Redesigning a nanobody against sporulation protein YabP

The target was sporulation protein YabP from the Terrabacteria group, possibly a single domain of it: MEFEHKMEGQTQIVTLKNRKNLEITGIKKIESLNSEEFFIHTNLGDMLVRGEQLEMQHLDIEKGILWINGLVYSIEYVESLKKNKNKSSFMGKLFK

The starting binder was a nanobody of 112 residues: EVQLVESGGGLVQAGGSLRLSCVASGITEPLYQTAWYRQPPGNERDWVATIVGTVTTYADSVKGRFTVSRDNAKNTLYLQMNSLEPEDTATYYCWDNENKIWGQGTLVTVSS

Structure prediction before any mutation:
């Protein structure tokens, strides 16, 4: 009930073609990105995209439209406890 | 409060170059996720280029000709436009995603 109410009226579409062309709507901002990970704030919660050779193909940030090219391994919505763990892991990769 | 001011627009011949600037004032955090848009006469505003940190991406129609960059010491976003075509004629706007604010626009006219 509370979860459903929080998301009422918000829309997001995630389209993945051939594991290589990922299109996401509802983007609020990109927290961090590199060729292996995108950590994204969206209208339906934070999202972690993992893969290899990831590139930002298109970002109409005012309209909240993001296209990512590369080989996609996973697309995960990240909750509060997972956010702390994922941020630590992601920051470790950035500094290697 | 937070303001974005574009400059550098003007009249240029096809094949020419211009450099647009967007100076941010009143900000408390460095610019991070910013973009250029353009509105051709009588048309809707179109996305041109985005920079997130140091990573850039461009609309297909401007790839290879336009370069976005940022100088955080000056709180300034730039758009270098080369090999200009008449179809590039538009009012160019910058957008700062943190503050959700547009600049006033600067007019670029490319004559054939």
């Amino acid at each position: 009930m509370e979860f459903e109410h929080k998301m009422e009226g918000q829309t997001q579409i995630v389209t993945l073609k051939n594991r290589k062309n990922l299109e996401i709507t509802g983007i609020k901002k990109i927290e961090s990105l590199n060729s292996e990970e995108f950590f994204i704030h969206t209208n339906l919660g934070d999202m972690l995209v993992r893969g290899e050779q990831l590139e930002m193909q298109h970002l109409d940030i005012e309209k909240g439209i993001l296209w990512i090219n590369g080989l996609v391994y996973s697309i995960e919505y990240v909750e509060s406890l997972k956010k702390n763990k994922n941020k630590s892991s992601f920051m470790g990769k950035l500094f290697k | 409060e937070v303001q974005l001011v574009e400059s550098g627009g003007g009249l240029v011949q096809a094949g020419g170059s211009l450099r647009l600037s967007c100076v941010a004032s009143g900000i408390t955090e460095p610019l991070y996720q910013t973009a250029w848009y353009r509105q051709p006469p009588g048309n809707e505003r179109d996305w041109v280029a985005t920079i997130v940190g140091t990573v850039t991406t461009y609309a297909d129609s401007v790839k290879g000709r336009f370069t976005v960059s940022r100088d955080n010491a000056k709180n300034t976003l730039y758009l270098q436009m080369n090999s200009l075509e008449p179809e590039d004629t538009a009012t160019y706007y910058c957008w700062d995603n943190e503050n959700k604010i547009w600049g006033q626009g600067t007019l670029v006219t490319v004559s054939s």

The site centred on two stretches of the target, K28 to L33 and M56 to E62, mostly in strands, with I61 and E62 in a loop. Binder Q33 in CDR1 and N97 in CDR3 hydrogen-bonded to the backbone of the first stretch. Binder T50 and T57 in CDR2, with framework Y37 and W47, did the same along the second. Numbering runs sequentially along each chain and follows no antibody scheme.

Every structure and outcome here was computed, and none was measured. Each round changed the working design, meaning the best so far, and was compared with it.

Round 1 combined Y32L and Q33E in CDR1 with N97D in CDR3, and predicted affinity was far lower. The binder shifted. Its E33 still touched target K29 but lacked glutamine's hydrogen bond to the I30 backbone, while D97 kept target I61 and lost the bond to K28. Both swaps removed an amide that can donate a hydrogen bond, although no single change could be blamed. The starting design stayed.

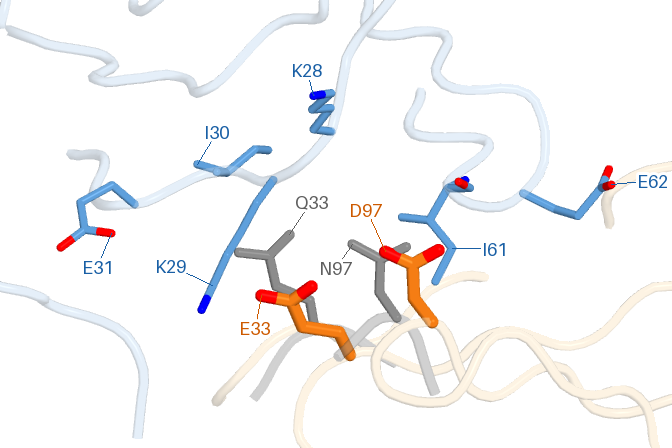
Q33E and N97D near target K28, K29, I30 and I61, with old side chains gray, new ones orange and target residues blue. In every panel, a dashed line is a polar contact in that particular model; some don't hold up in repeat predictions, and the text doesn't count them.

Round 2 tested T34S in CDR1, which was predicted to be beneficial and entered the working design. Neither threonine nor serine made steady contact with the target, but binder T50 gained packing against target I61. Removing a methyl group may have let neighbouring residues settle differently, an indirect effect at most.

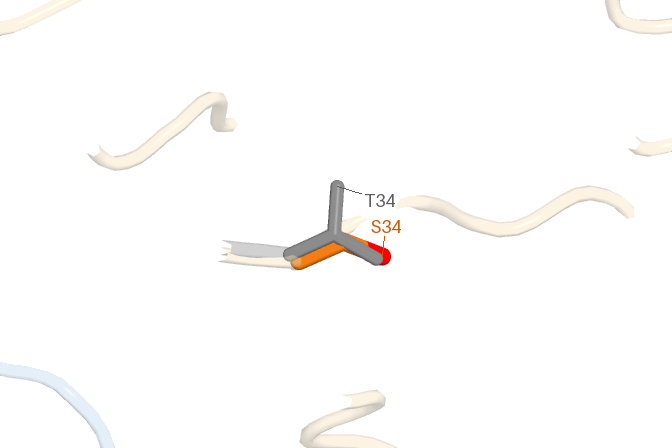
T34S, with no target residue close enough to be drawn.

In round 3, V52L and G53E in CDR2 lowered predicted affinity and were dropped. Leucine kept valine's contacts with target I30 and M56 and also reached L59, while position 53 stayed clear of the target. The contacts did not explain the decline, and an added hydrophobic contact was evidently no guarantee of improvement.

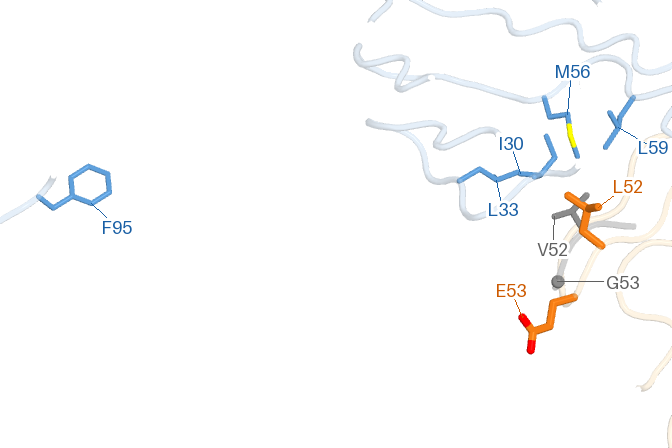
V52L and G53E near target I30, L33, M56 and L59.

Round 4 paired V55A with T57R in CDR2, and the pair was predicted to be strongly deleterious. Alanine gave up most of valine's packing on target L33 and M56. Arginine formed a salt bridge with target E55, but lost threonine's bonds to the Q57 and H58 backbone. Binder V52 also left target I30 and M56. The long arginine may have disturbed the close fit of CDR2, and both changes were discarded.

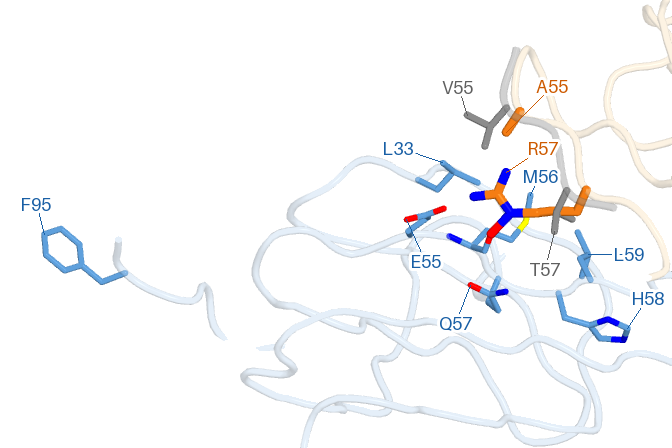
T57R and V55A near target L33, E55 and M56 to L59.

Round 5 brought Q33E together with V52F and G53V, and predicted affinity fell steeply. No reliable binding arrangement emerged, so the new contacts could not be read. Phenylalanine may have been too bulky where valine had met target I30 and M56, but the changes were not separated. None was kept.

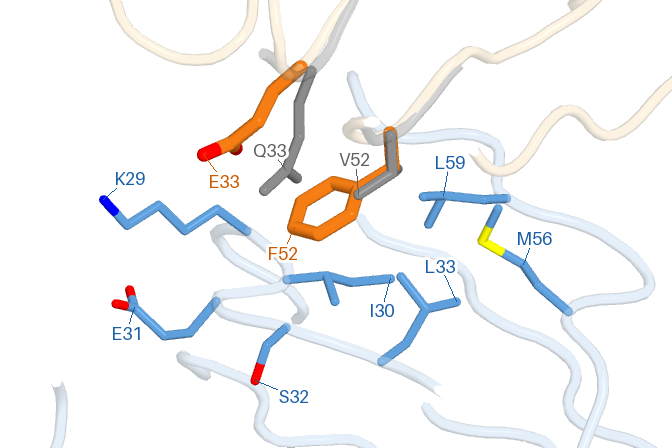
V52F and Q33E overlaid on the working design's pose, near target K29 to L33 and M56.

Q33L and T57A, in round 6, were predicted to be highly deleterious and were set aside. The position of the binder became uncertain. The original side chains had sat against different stretches, Q33 at target K29 and I30, and T57 along M56 to L59. Both replacements removed polar groups, but their separate effects were unknown.

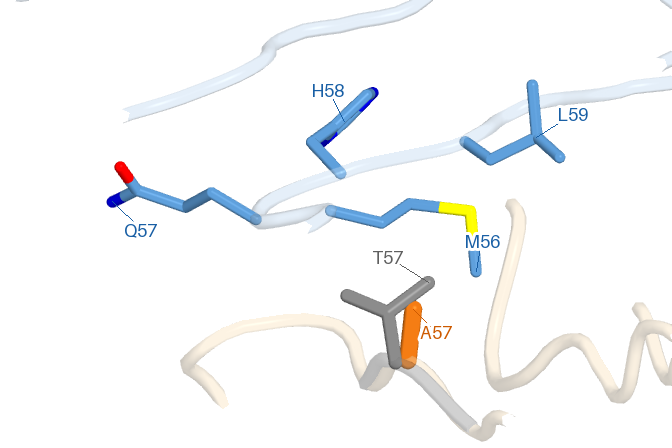
T57A overlaid on the working design's pose, beside target M56 to L59.

Round 7 introduced Y32R, V52T and G53L, giving much lower predicted affinity. Again the complex could not be modelled with confidence. Of the three original residues, only V52 had steadily touched the target. Threonine is similar in shape but would put a hydroxyl beside hydrophobic target I30 and M56, one possible cost. The working design stood.

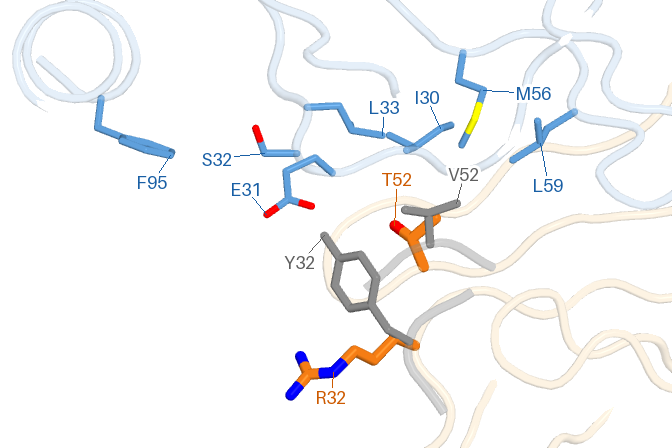
V52T and Y32R near target I30 to L33 and M56.

For round 8, T54D in CDR2 joined E98N and K100R in CDR3, and predicted affinity was far lower. Position 54 stayed off the target, position 98 still grazed target K29, and position 100 lost a faint contact with K28. Binder T50 no longer packed on target I61. These small differences hardly accounted for so large a drop, and the changes were rejected.

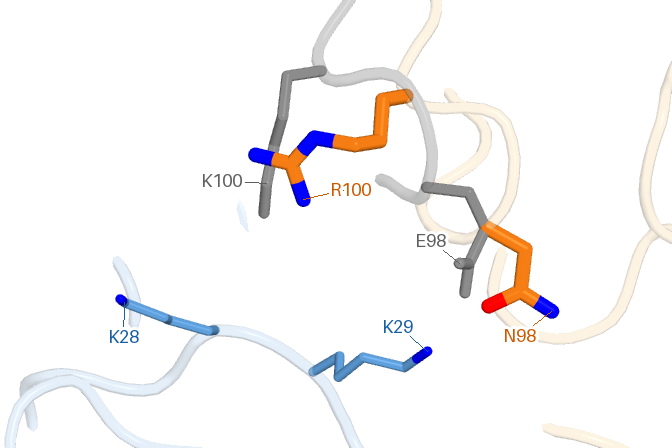
E98N and K100R near target K28 and K29.

Round 9 made one CDR2 change, T50W, which was predicted to be severely deleterious and was not retained. Threonine had hydrogen-bonded to the backbone of target L59 and packed against L59 and I61. With tryptophan, no dependable pose was found. The large ring probably could not fit where a small polar side chain had lain so close to the strand.

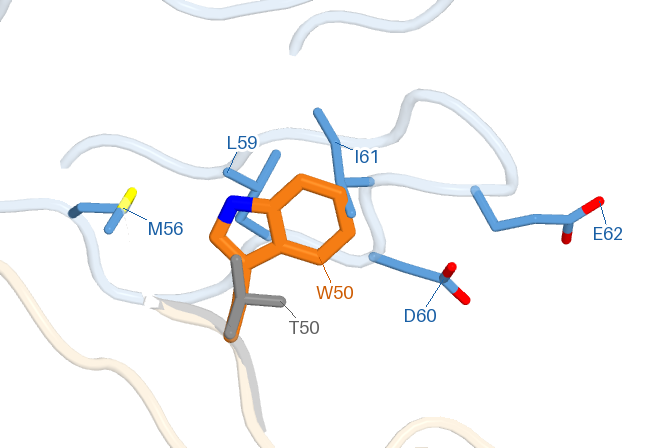
T50W overlaid on the working design's pose, near target M56 and L59 to E62.

Round 10 tried N97L alone, and predicted affinity dropped sharply. Leucine touched target K29, but asparagine's bond to the K28 backbone and its packing on I61 were gone. Binder Q33, T50 and V52 also lost contacts. Leucine has no side-chain hydrogen-bonding group, so the result suggested that the amide helped hold the interface in place. N97 stayed.

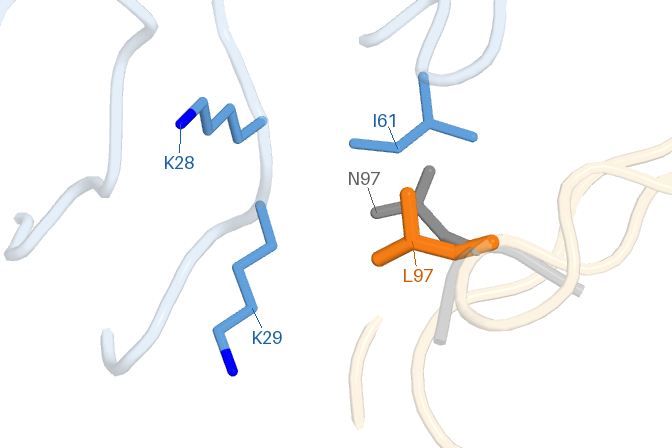
N97L near target K28, K29 and I61.

Round 11 combined T50W, T56M and T57I in CDR2, a set predicted to be strongly deleterious. It yielded no trustworthy complex and was abandoned. Binder T56 had only brushed target M56, whereas T50 and T57 had bonded to the strand's backbone. Since T50W had done similar damage alone, little could be learned about its companions.

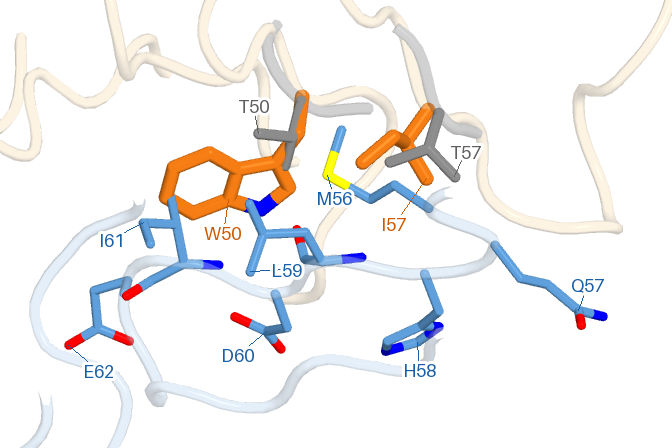
T57I and T50W overlaid on the working design's pose, along target M56 to E62.

In round 12, Q33E, V55A and the CDR3 change W95M raised predicted affinity, and all three were carried forward. Binder E33 kept the contacts with target K29 and I30, including the backbone bond, and also reached L59 and I61. A55 held target L33 but released M56. Flexible M95 packed on target I61, where tryptophan had lain against E62, and framework R45 gained a salt bridge to target E62. These gains apparently outweighed binder T57's loss of its bond to target M56 and its packing on L59. Q33E and V55A had both appeared in poorer variants, a reminder that a group's outcome does not describe each member.

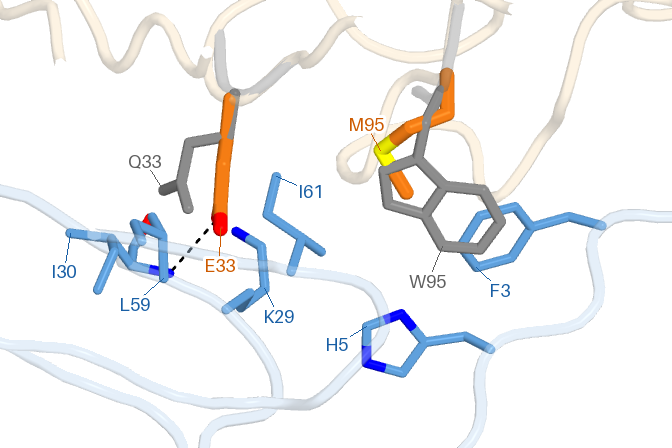
Q33E and W95M near target K29, I30, L59 and I61, with the previous binder overlaid on the new pose.

Round 13 paired V52Y with K100M, and predicted affinity was much lower. Tyrosine hydrogen-bonded to the backbone of target I30 and E31 but lost M56, while M100 had no steady contact. The binder shifted, and its E33 came away from target K29 and I30. The larger ring may have won its bonds by displacing E33. Neither change was kept.

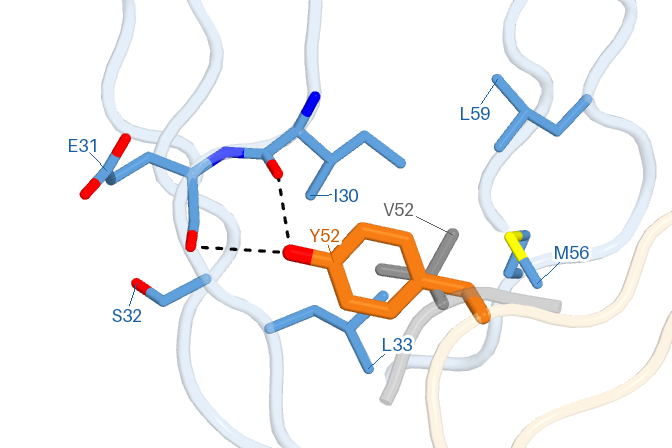
V52Y near target I30 to L33, M56 and L59.

M95L, in round 14, was predicted to be neutral. Leucine packed on target I61 as methionine had, suggesting that either medium-sized hydrophobic side chain could serve there. The working design retained methionine.

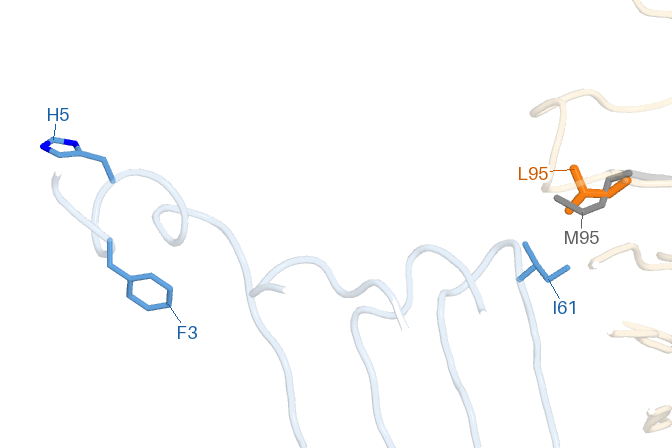
M95L near target F3, H5 and I61.

Round 15 combined T57A with E98D, which gave higher predicted affinity and became the working design. Alanine lost the bond to the target Q57 backbone but still packed on M56, Q57 and H58, so the hydroxyl was dispensable in this setting. Binder E98 had by then formed a salt bridge with target K29. The shorter D98 preserved it, and binder E33 gained one to the same lysine. This charge pairing may explain the improvement, though neither change was tested alone.

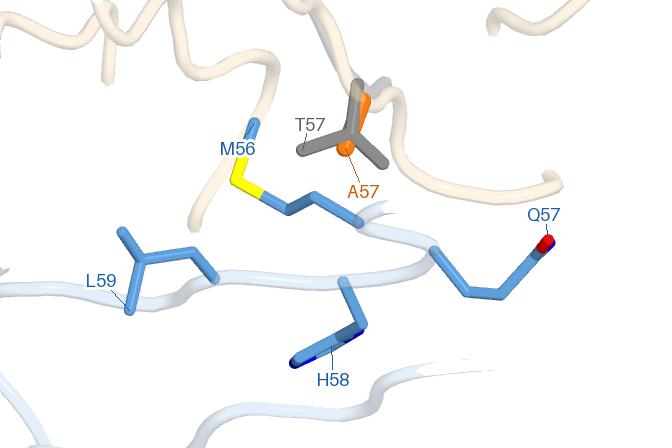
T57A beside target M56 to L59.

Round 16 changed A35G in CDR1, Y58E in CDR2 and N97S in CDR3, and the set was predicted to be deleterious. Positions 35 and 58 barely met the target before or after. Serine, perhaps too short, lost the bond to target K28 and only grazed I61. Binder E33 lost its salt bridge, and A57 its contact with target H58. The set was dropped.

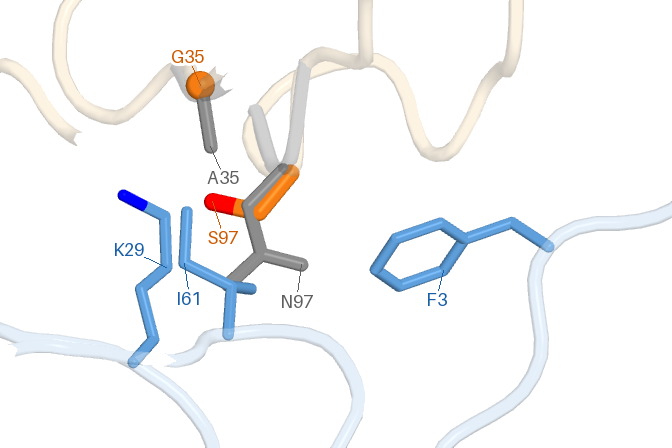
N97S and A35G near target F3, K29 and I61, with the previous binder overlaid on the new pose.

With V52I, A55S and N97L in round 17, predicted affinity was far lower. I52 lost target M56, S55 added a bond to the target L33 backbone, and L97 packed on target L59 and I61 without bonding to K28. The binder shifted, gaining framework contacts but costing E33 its salt bridge and its packing on target I30 and L59. This echoed the result for N97L alone, and the changes were discarded.

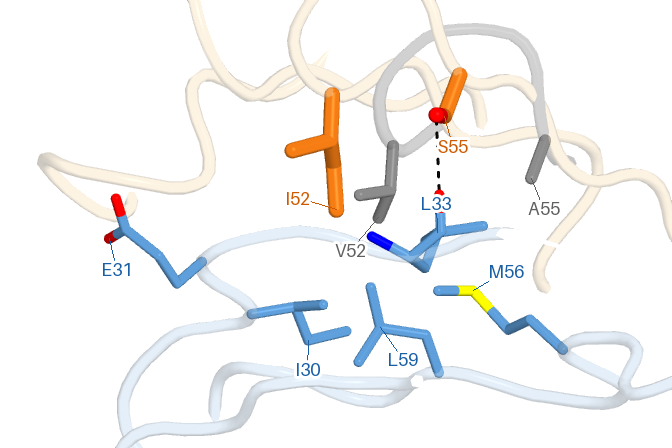
V52I and A55S near target I30, E31, L33, M56 and L59.

The best design overall came from round 15 and carried Q33E, T34S, V55A, T57A, W95M and E98D. Its interface was modelled with confidence, and its predicted affinity was far higher than at the start.

Its sequence was: EVQLVESGGGLVQAGGSLRLSCVASGITEPLYESAWYRQPPGNERDWVATIVGTATAYADSVKGRFTVSRDNAKNTLYLQMNSLEPEDTATYYCMDNDNKIWGQGTLVTVSS

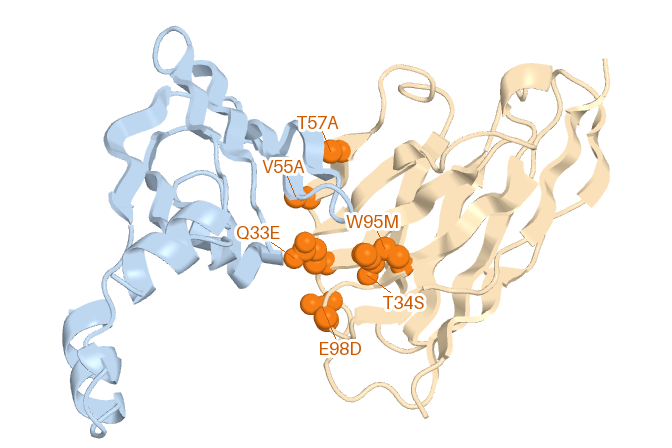
The final complex, with the target pale blue, the binder pale orange and side chains that differ from the start as orange spheres.

The predictions favored a binder that reached the target's backbone with modest side chains. Binder T50 and framework W47 bonded to target L59, and Y37 to D60, I61 and E62. Binder N97 bonded to target K28, and every replacement lost that bond in a poorer variant. Acidic E33 and D98 suited target K29, while R45 paired with target E62.

For packing, the predictions favored valine at binder position 52 against target I30, L33 and M56, and methionine or leucine at 95 against target I61. Alanine fitted at 55 and 57 in the right company, and serine at 34 seemed to help indirectly. The clearest changes to avoid were tryptophan at 50 and leucine at 97. Replacing V52 also always accompanied lower predicted affinity, though it was never tested alone. New bonds were not favored when they came at the expense of the existing fit along the two stretches.